We started with an antibody Fv modelled against the bacterial ribonuclease VapC. Every structure and effect on binding here came from computation, not experiment.

The target: MRALLDVNVLIALMDAGHAHHQIAMNWLDKNLSSGWASCPITQNGCIRIMSQPSYPGALPVAHVAERLAEASESVEHEFWPDSISLLDSGVFNWSSMLGHRQVTDIYLLTLALQHQARFVTLDRRITIDSVKGATAEQLIYLHG

The starting design: VH: EVKLVESGGDLVKPGGSLKLSCAASGFTLSRYQMSWVRQTPDKRLEWVATIDMLFGNTYYPDSVKGRFTISRDNAKNTLYLQIDSLKSEDTAIYFCARYSSYEGDIYWGQGTSVTVSS VL: DIVMTQSPATLSVTPGDRVSLSCRASQTIDNNLHWYQQKSHESPRLLIKFASTLESGIPSRFSGSGSGSDFTLSINSVEPEDVGVYYCQNVYISPFTFGGGTKLEIK

Predicted structure:
């Protein structure tokens, strides 16, 4: 099952000094043959966050973009355009919403569900209950 | 069959530069962590550069940082090590190595010899 | 960087002896340690991965033990073909540093 990698997972993979770098790399090494995906939100988020002056060891925008582009040339990578409205009725369980910080994660989980794929994240605060029809196999937490 | 073939080793003068190559076959190079490891004449093994799978993080020990540059050409399935400002202590056999942290497997080439002398 | 310290530097033995080679890490690395053998004029060869897992094709007289920061490679009954240098390697966190090696010799 192909995996949409959350912004925080991409950052962990891209930053050797990240506390979860080795966990993310080990997961990717094991799961690469099943494929991975990125989308406009995850690409934008990775590039923007790693280039912020406040990010430890921040890199130039072009440098982050070039490295992410090189990784995306892999035959295992798929690009997914935005195809979902958070406003579509019957898709989301807004009453189980954890807070404003998880809105993007809910979108990404729904995008993975649409592709019959899984969403991989370091953020333990999102649950499958937030998206109608999501199964336990479709949400992977990398944090131990 | 996994195969790594190093080339480009030579006799060079201190202060010079050299580019080593490692041709990979039997696997896609960018899918693995790749390293250069050198063995000095006293038989010590020293890691000198690593590039991560897919995302291309590079790592160097302080002894070579700023002088050594690891890179890869995914289209040619070839790993490189650019060695600048060569010193006599850089005299070694340089091996290319493929490492999988999940499986613990490592594959070595046969090495290419670099000699730095006046 | 994690410093790997091997001892003894040289070990001279008689064929049939049981030997133990020591490797110490400067911090805990759990079981993330590999052992290599290098015979004269050859590339290093992986013997033991993750402290205790014998690599395929390696004779069963080789074994590894330890975790945390103290590790041992054992050869149950040394054979003449075991002459060479043995290295340990940290595989916990990059850089994946090596020990200085232990030279095994036959008397």
């Amino acid at each position: 099952m192909r995996a949409l990698l959350d912004v925080n997972v991409l950052i962990a993979l891209m930053d050797a000094g990240h506390a979860h770098h080795q966990i993310a790399m080990n997961w990717l090494d094991k799961n690469l043959s099943s494929g991975w995906a990125s989308c406009p939100i995850t690409q934008n988020g990775c590039i923007r966050i790693m280039s912020q002056p406040s990010y430890p060891g921040a890199l130039p925008v072009a440098h982050v973009a070039e490295r992410l582009a090189e990784a995306s040339e892999s035959v295992e990578h798929e690009f997914w355009p935005d195809s979902i409205s958070l406003l579509d009725s019957g898709v989301f369980n807004w009453s189980s919403m954890l807070g404003h910080r998880q809105v993007t994660d809910i979108y990404l989980l729904t995008l993975a569900l649409q592709h019959q794929a899984r969403f991989v994240t370091l953020d333990r605060r999102i649950t499958i209950d937030s998206v109608k029809g999501a199964t336990a196999e479709q949400l992977i937490y990398l944090h131990g | 069959e996994v195969k790594l073939v190093e080339s480009g080793g030579d006799l060079v003068k201190p202060g010079g530069s050299l580019k080593l190559s490692c041709a990979a076959s039997g696997f896609t190079l960018s899918r693995y962590q790749m390293s250069w490891v050198r063995q000095t004449p006293d038989k010590r093994l020293e890691w000198v550069a690593t590039i991560d799978m897919l995302f291309g993080n590079t790592y160097y020990p302080d002894s070579v940082k700023g002088r050594f540059t690891i890179s890869r050409d995914n289209a040619k399935n070839t790993l490189y090590l650019q060695i600048d400002s060569l010193k006599s202590e850089d005299t070694a056999i340089y091996f290319c190595a493929r490492y999988s942290s999940y499986e613990g497997d490592i594959y070595w080439g046969q090495g290419t010899s670099v000699t730095v002398s006046s | 960087d994690i410093v790997m310290t091997q001892s003894p530097a040289t070990l001279s033995v008689t064929p049939g002896d049981r030997v133990s080679l020591s490797c110490r890490a400067s911090q805990t690395i759990d079981n993330n340690l590999h052992w290599y053998q290098q015979k004269s004029h050859e590339s290093p060869r992986l013997l033991i991965k993750f402290a205790s897992t014998l690599e395929s094709g390696i004779p069963s007289r080789f074994s590894g033990s330890g975790s945390g920061s103290d590790f041992t490679l054992s050869i149950n009954s040394v054979e003449p073909e075991d002459v060479g240098v043995y290295y340990c390697q940290n595989v916990y966190i990059s850089p994946f540093t090596f020990g200085g090696g232990t030279k095994l010799e036959i008397k």

H: and L: mark the binder's heavy and light chains, each numbered sequentially; target residues carry no prefix.

CDR-H2 laid H:M53, H:L54 and H:F55 on a largely hydrophobic, helical surface that included L13, M14, M25, L28, L32 and A71. CDR-H3 hydrogen-bonded to N26 and D29, while H:R31 and framework H:R72 formed salt bridges with E76 and E70. This design was our first reference, the running best on which each variant was built and judged.

## Variant 1

H:D52Y, H:G56I and H:Y102D came together. H:D52 had hydrogen-bonded to H21 and touched M25, H:G56 grazed R67, and H:Y102 lay against D29 and K30. The mutations likely disfavored complex formation strongly. No reliable pose emerged, so crowding in CDR-H2 was only a guess.

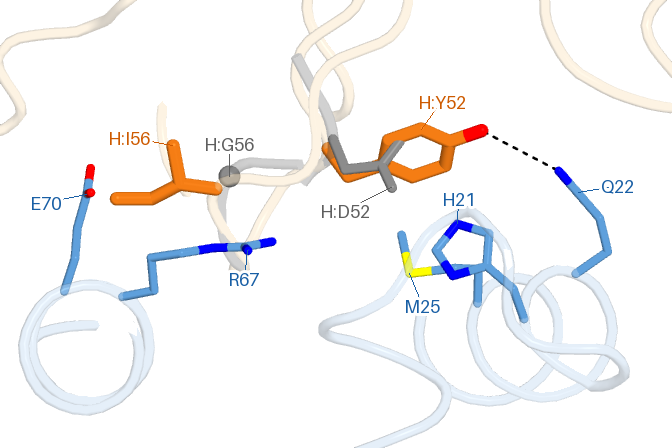
H:D52Y and H:G56I near H21, Q22, M25, R67 and E70, with old side chains gray, new ones orange and target residues blue. The close-ups each come from a single predicted structure, whose polar contacts are dashed; the discussion ignores those that don't recur across predictions.

## Variant 2

H:M53R replaced a methionine resting on M25, L28 and D29, and L:N32D an asparagine without lasting contact. The predicted effect on binding was a large reduction. L:D32 paired with K30, while H:R53 took over L32 and E76 from H:R31. Arginine apparently gave up hydrophobic packing to compete for partners already served.

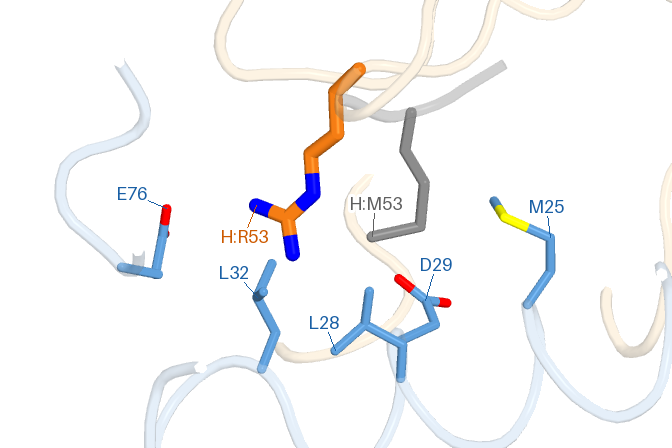
H:M53R with M25, L28, D29, L32 and E76.

## Variant 3

H:D52Q lengthened the partner of H21 and M25, while L:N32D and L:F50Y changed unengaged residues. Modelled binding was severely impaired. Without a trustworthy pose, the cause stayed open.

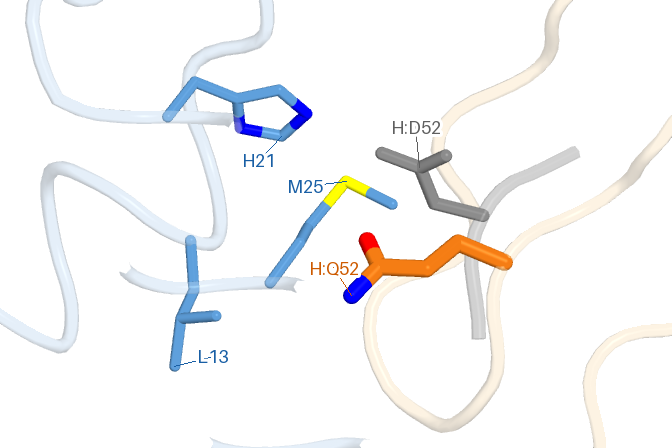
H:D52Q with L13, H21 and M25.

## Variant 4

L:N32D and L:S94L altered two residues with no stable hold on the target. Checked in silico, the pair looked like a downgrade. Neither new side chain engaged, so contacts did not explain it.

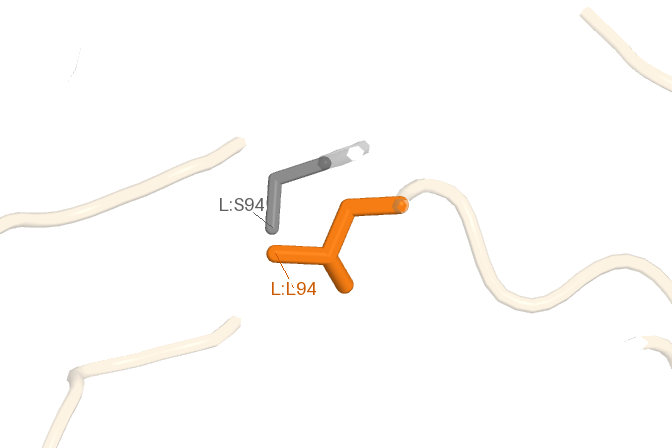
L:S94L, with no target residue near enough to draw.

## Variant 5

H:N57M replaced an asparagine that touched A16 and hydrogen-bonded to R67 and the L13 backbone; H:Y102R replaced the tyrosine on D29 and K30. The pair likely favored complex formation and became the reference.

H:M57 lay against M14 and R67, and H:R102 kept K30 and the backbone hydrogen bond to D29, though H:F55 lost L28. Methionine may have extended the hydrophobic patch, but either mutation could have been responsible.

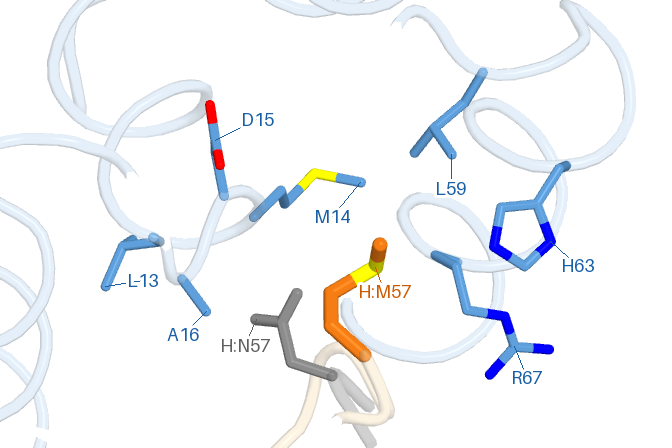
H:N57M with L13, M14, A16 and R67.

## Variant 6

H:M53R, at the contact with M25, L28 and D29, came with L:Y92L, whose tyrosine brushed Q22. Against the reference, predicted binding fell sharply. The pose was uncertain, but placing a charge on hydrophobic surface was again a plausible cause.

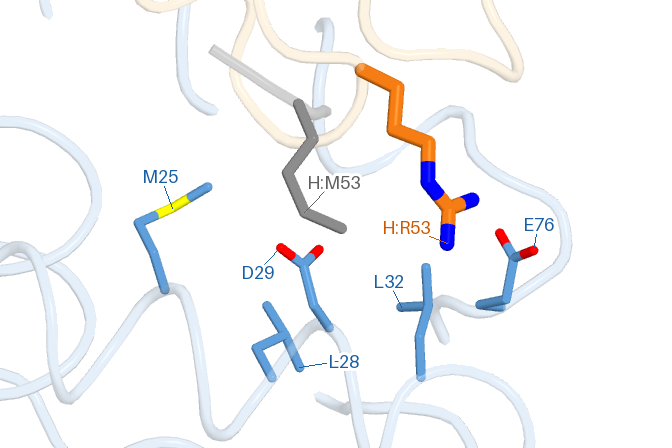
H:M53R beside M25, L28, D29, L32 and E76.

## Variant 7

H:G56F, H:R102M and L:S94D changed residues that grazed R67, held D29 and K30, and brushed Q22, respectively. Computed binding was greatly impaired, with no dependable pose. As in variant 1, position H:56 may have lacked room for bulk.

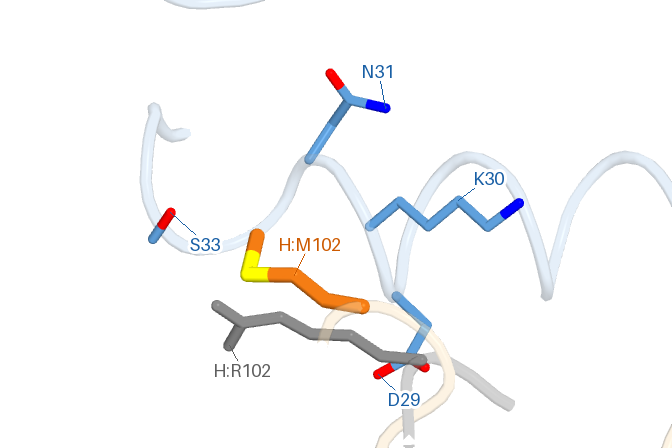
H:R102M with D29, K30, N31 and S33.

## Variant 8

H:S101A removed a hydroxyl bonded to N26 and D29, H:R102E reversed the charge beside D29 and K30, and L:F50Y changed an unengaged ring. In silico this looked like an upgrade, and all three were carried forward.

H:A101 nestled against N26, D29 and K30, H:E102 touched K30, and both kept backbone bonds to D29. L:Y50 stayed unengaged, and H:Y59 lost its bond to H21. Close packing and an acid near K30 perhaps outweighed repulsion between H:E102 and D29, though no mutation was isolated.

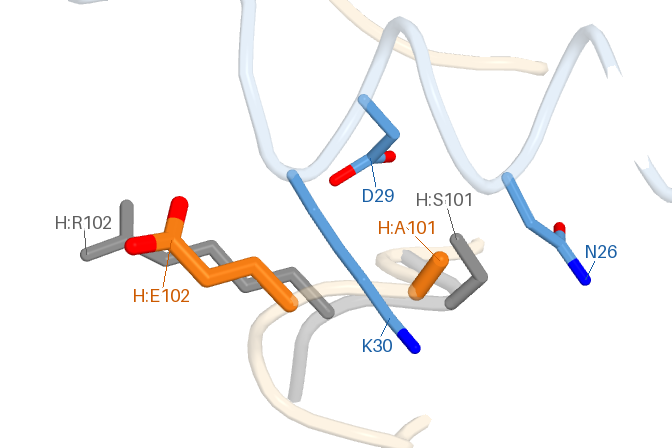
H:S101A and H:R102E with N26, D29 and K30.

## Variant 9

H:R31S removed the arginine on L32 and E76, and H:M57F put a ring where methionine met M14 and R67. Together they likely disfavored complex formation heavily. No convincing pose was found; a lost salt bridge or a poorly fitting ring could have contributed.

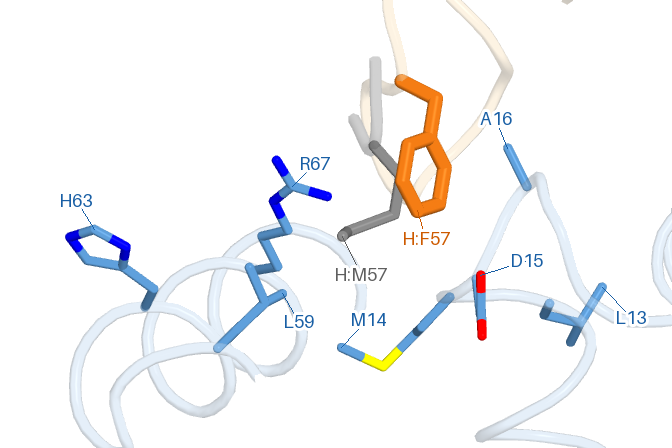
H:M57F with L13, M14, A16 and R67.

## Variant 10

H:Y32W and H:Q33L changed residues that only skimmed D29 and Q22. The computed effect on binding was a large reduction. Neither replacement made steady contact. Elsewhere H:M57 and H:Y59 gained H21, but H:Y59 lost A16, H:F55 lost L68 and H:R72 lost E70, suggesting an indirect disturbance of the fit.

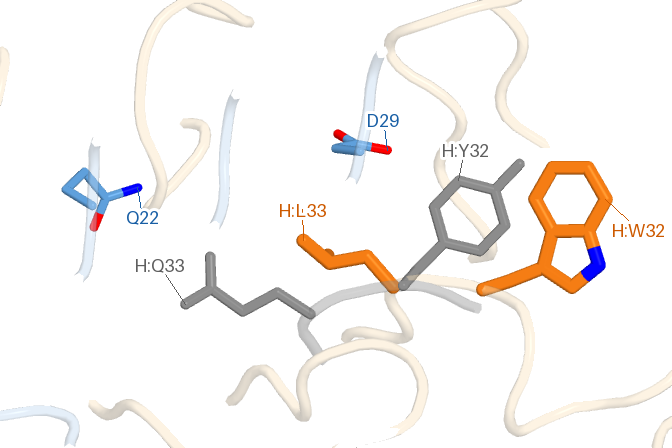
H:Q33L and H:Y32W with Q22 and D29.

## Variant 11

H:M57A trimmed the side chain on M14 and R67, and L:Y92Q replaced the tyrosine brushing Q22. Predicted binding was impaired. H:A57 reached only A16 and L:Q92 held nothing, while packing shifted elsewhere. Alanine was probably too short to cover the surface methionine had.

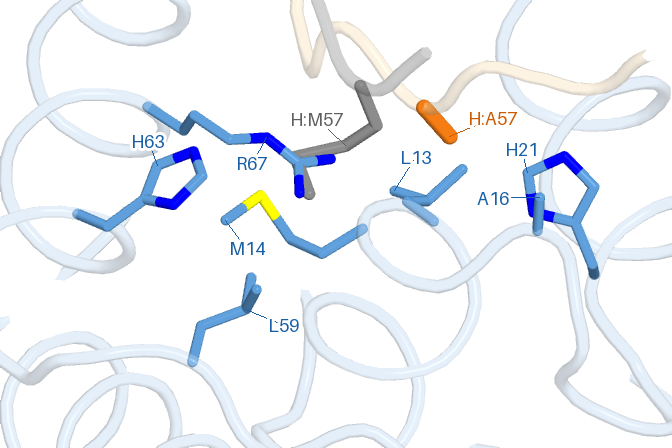
H:M57A with L13, M14, A16 and R67.

## Variant 12

H:D52N neutralized the partner of H21 and M25, and H:S100R enlarged a residue grazing D29. Checked computationally, this looked like a downgrade. H:N52 bonded to the L13 backbone instead, H:R100 still only grazed D29, and H:A101 lost K30. The aspartate's charge may have helped secure the bond to H21.

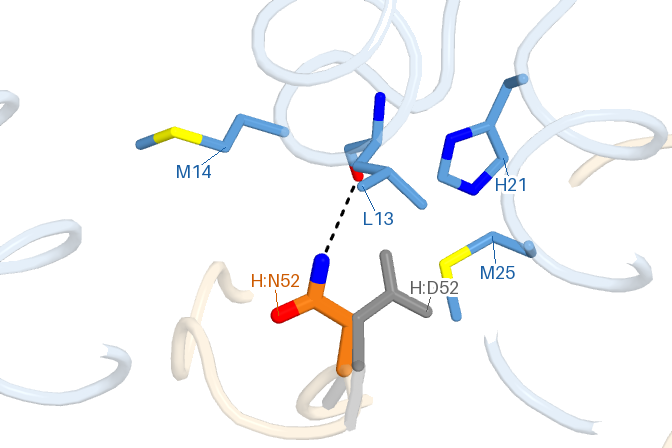
H:D52N with L13, M14, H21 and M25.

## Variant 13

H:Y32T changed a residue skimming D29, and H:F55M replaced the ring lodged among L10, L13, M14, W36, L68 and A71. The pair likely disfavored complex formation by a wide margin. No reliable pose resulted, but flexible methionine plausibly filled that pocket less well.

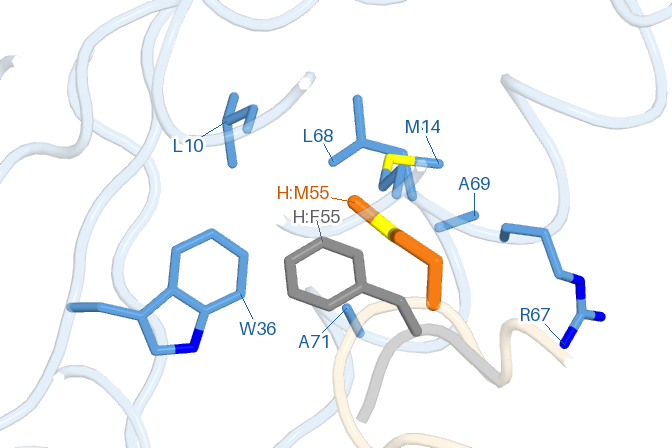
H:F55M laid onto the earlier design's pose, with L10, M14, W36, L68 and A71.

## Variant 14

H:M53R, replacing the methionine on M25, L28 and D29, joined H:T58I and L:N32D at unengaged positions. The expected effect on binding was a steep reduction. H:R53 and L:D32 formed salt bridges with D29 and K30, but the binder shifted: H:L54 moved onto methionine's former patch, leaving A71, and H:D52 lost H21. The new charge pairs apparently could not compensate.

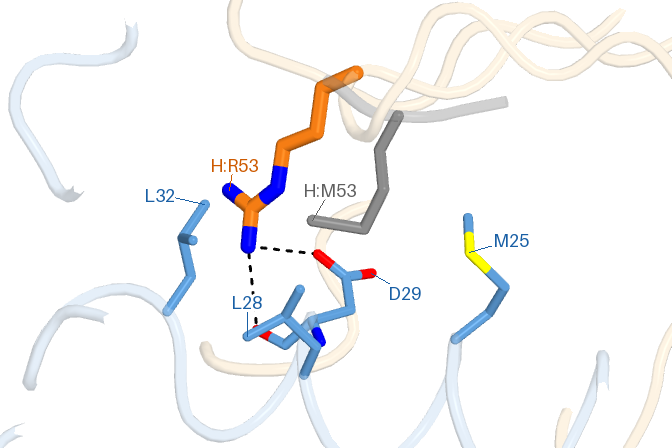
H:M53R with M25, L28, D29 and L32.

## Variant 15

L:V91L enlarged an unengaged valine, and L:S94L a serine brushing Q22. Predicted binding was improved, making this the reference. Both leucines just reached Q22, and L:L94 also H21, while H:F55 lost L68 and H:N74 its bond to E70. Such faint contacts hardly explained the gain, though the leucines may have filled out the interface's edge.

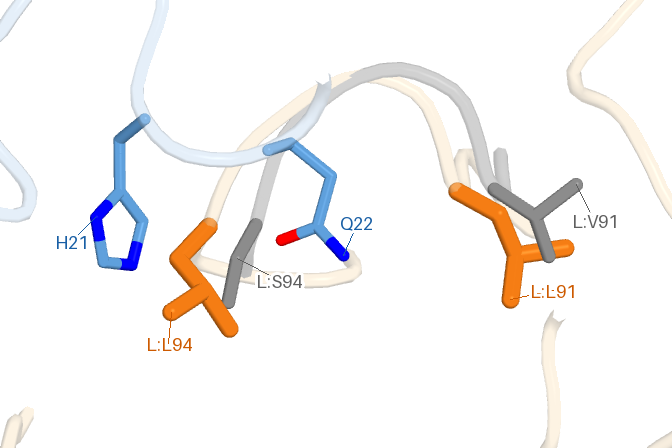
L:S94L and L:V91L with H21 and Q22.

## Variant 16

H:Y99S removed a tyrosine hydrogen-bonded to N26, and L:F96E a ring resting on Q22. In silico this looked like a major downgrade. Neither replacement held the target, H:Q33 lost Q22 and M25, and H:A101 lost N26, although H:F55 and H:N74 regained contacts. One or both rings probably supported this side of the interface.

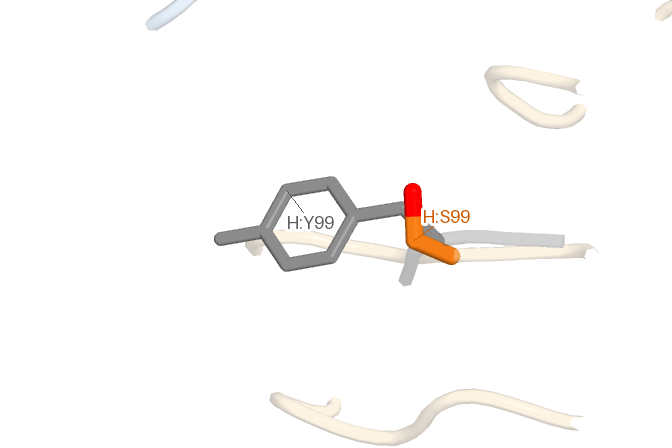
H:Y99S, with the old binder laid onto the new pose and no target residue near enough to draw.

## What the predictions favored

Variant 15 was the best design, with a confidently modelled interface and far better predicted binding than the start. It carried H:N57M, H:S101A, H:Y102E (by way of arginine), L:F50Y, L:V91L and L:S94L.

Its sequence: VH: EVKLVESGGDLVKPGGSLKLSCAASGFTLSRYQMSWVRQTPDKRLEWVATIDMLFGMTYYPDSVKGRFTISRDNAKNTLYLQIDSLKSEDTAIYFCARYSAEEGDIYWGQGTSVTVSS VL: DIVMTQSPATLSVTPGDRVSLSCRASQTIDNNLHWYQQKSHESPRLLIKYASTLESGIPSRFSGSGSGSDFTLSINSVEPEDVGVYYCQNLYILPFTFGGGTKLEIK

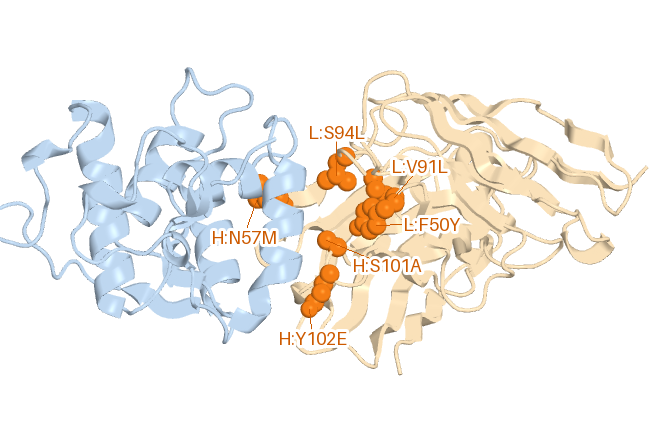
The final complex, with the target pale blue, the binder pale orange and side chains changed from the start as orange spheres.

Because mutations always came in groups, lessons about single positions remained inferences. The predictions favored a hydrophobic center: H:M53 on M25 and L28, H:L54 on L32 and A71, aromatic H:F55 among L10, L13 and M14, and long, flexible H:M57 over M14 and R67. Around it they favored polar anchors, with H:D52 at H21, H:Q33 at Q22, and arginines H:R31 and H:R72 at E76 and E70.

Along the stretch from Q22 to K30, they favored rings at H:99 and L:96, small H:A101, and backbone bonds to D29, which tyrosine, arginine and glutamate all supplied at H:102. Leucines appeared to suit the CDR-L3 edge.

They argued against arginine at H:53, bulk at H:56, and replacing H:D52 or the contacting rings at H:55, H:99 and L:96. L:N32D appeared only in losing variants, even when it reached K30. On this target, new salt bridges seemed a poor trade for established hydrophobic packing.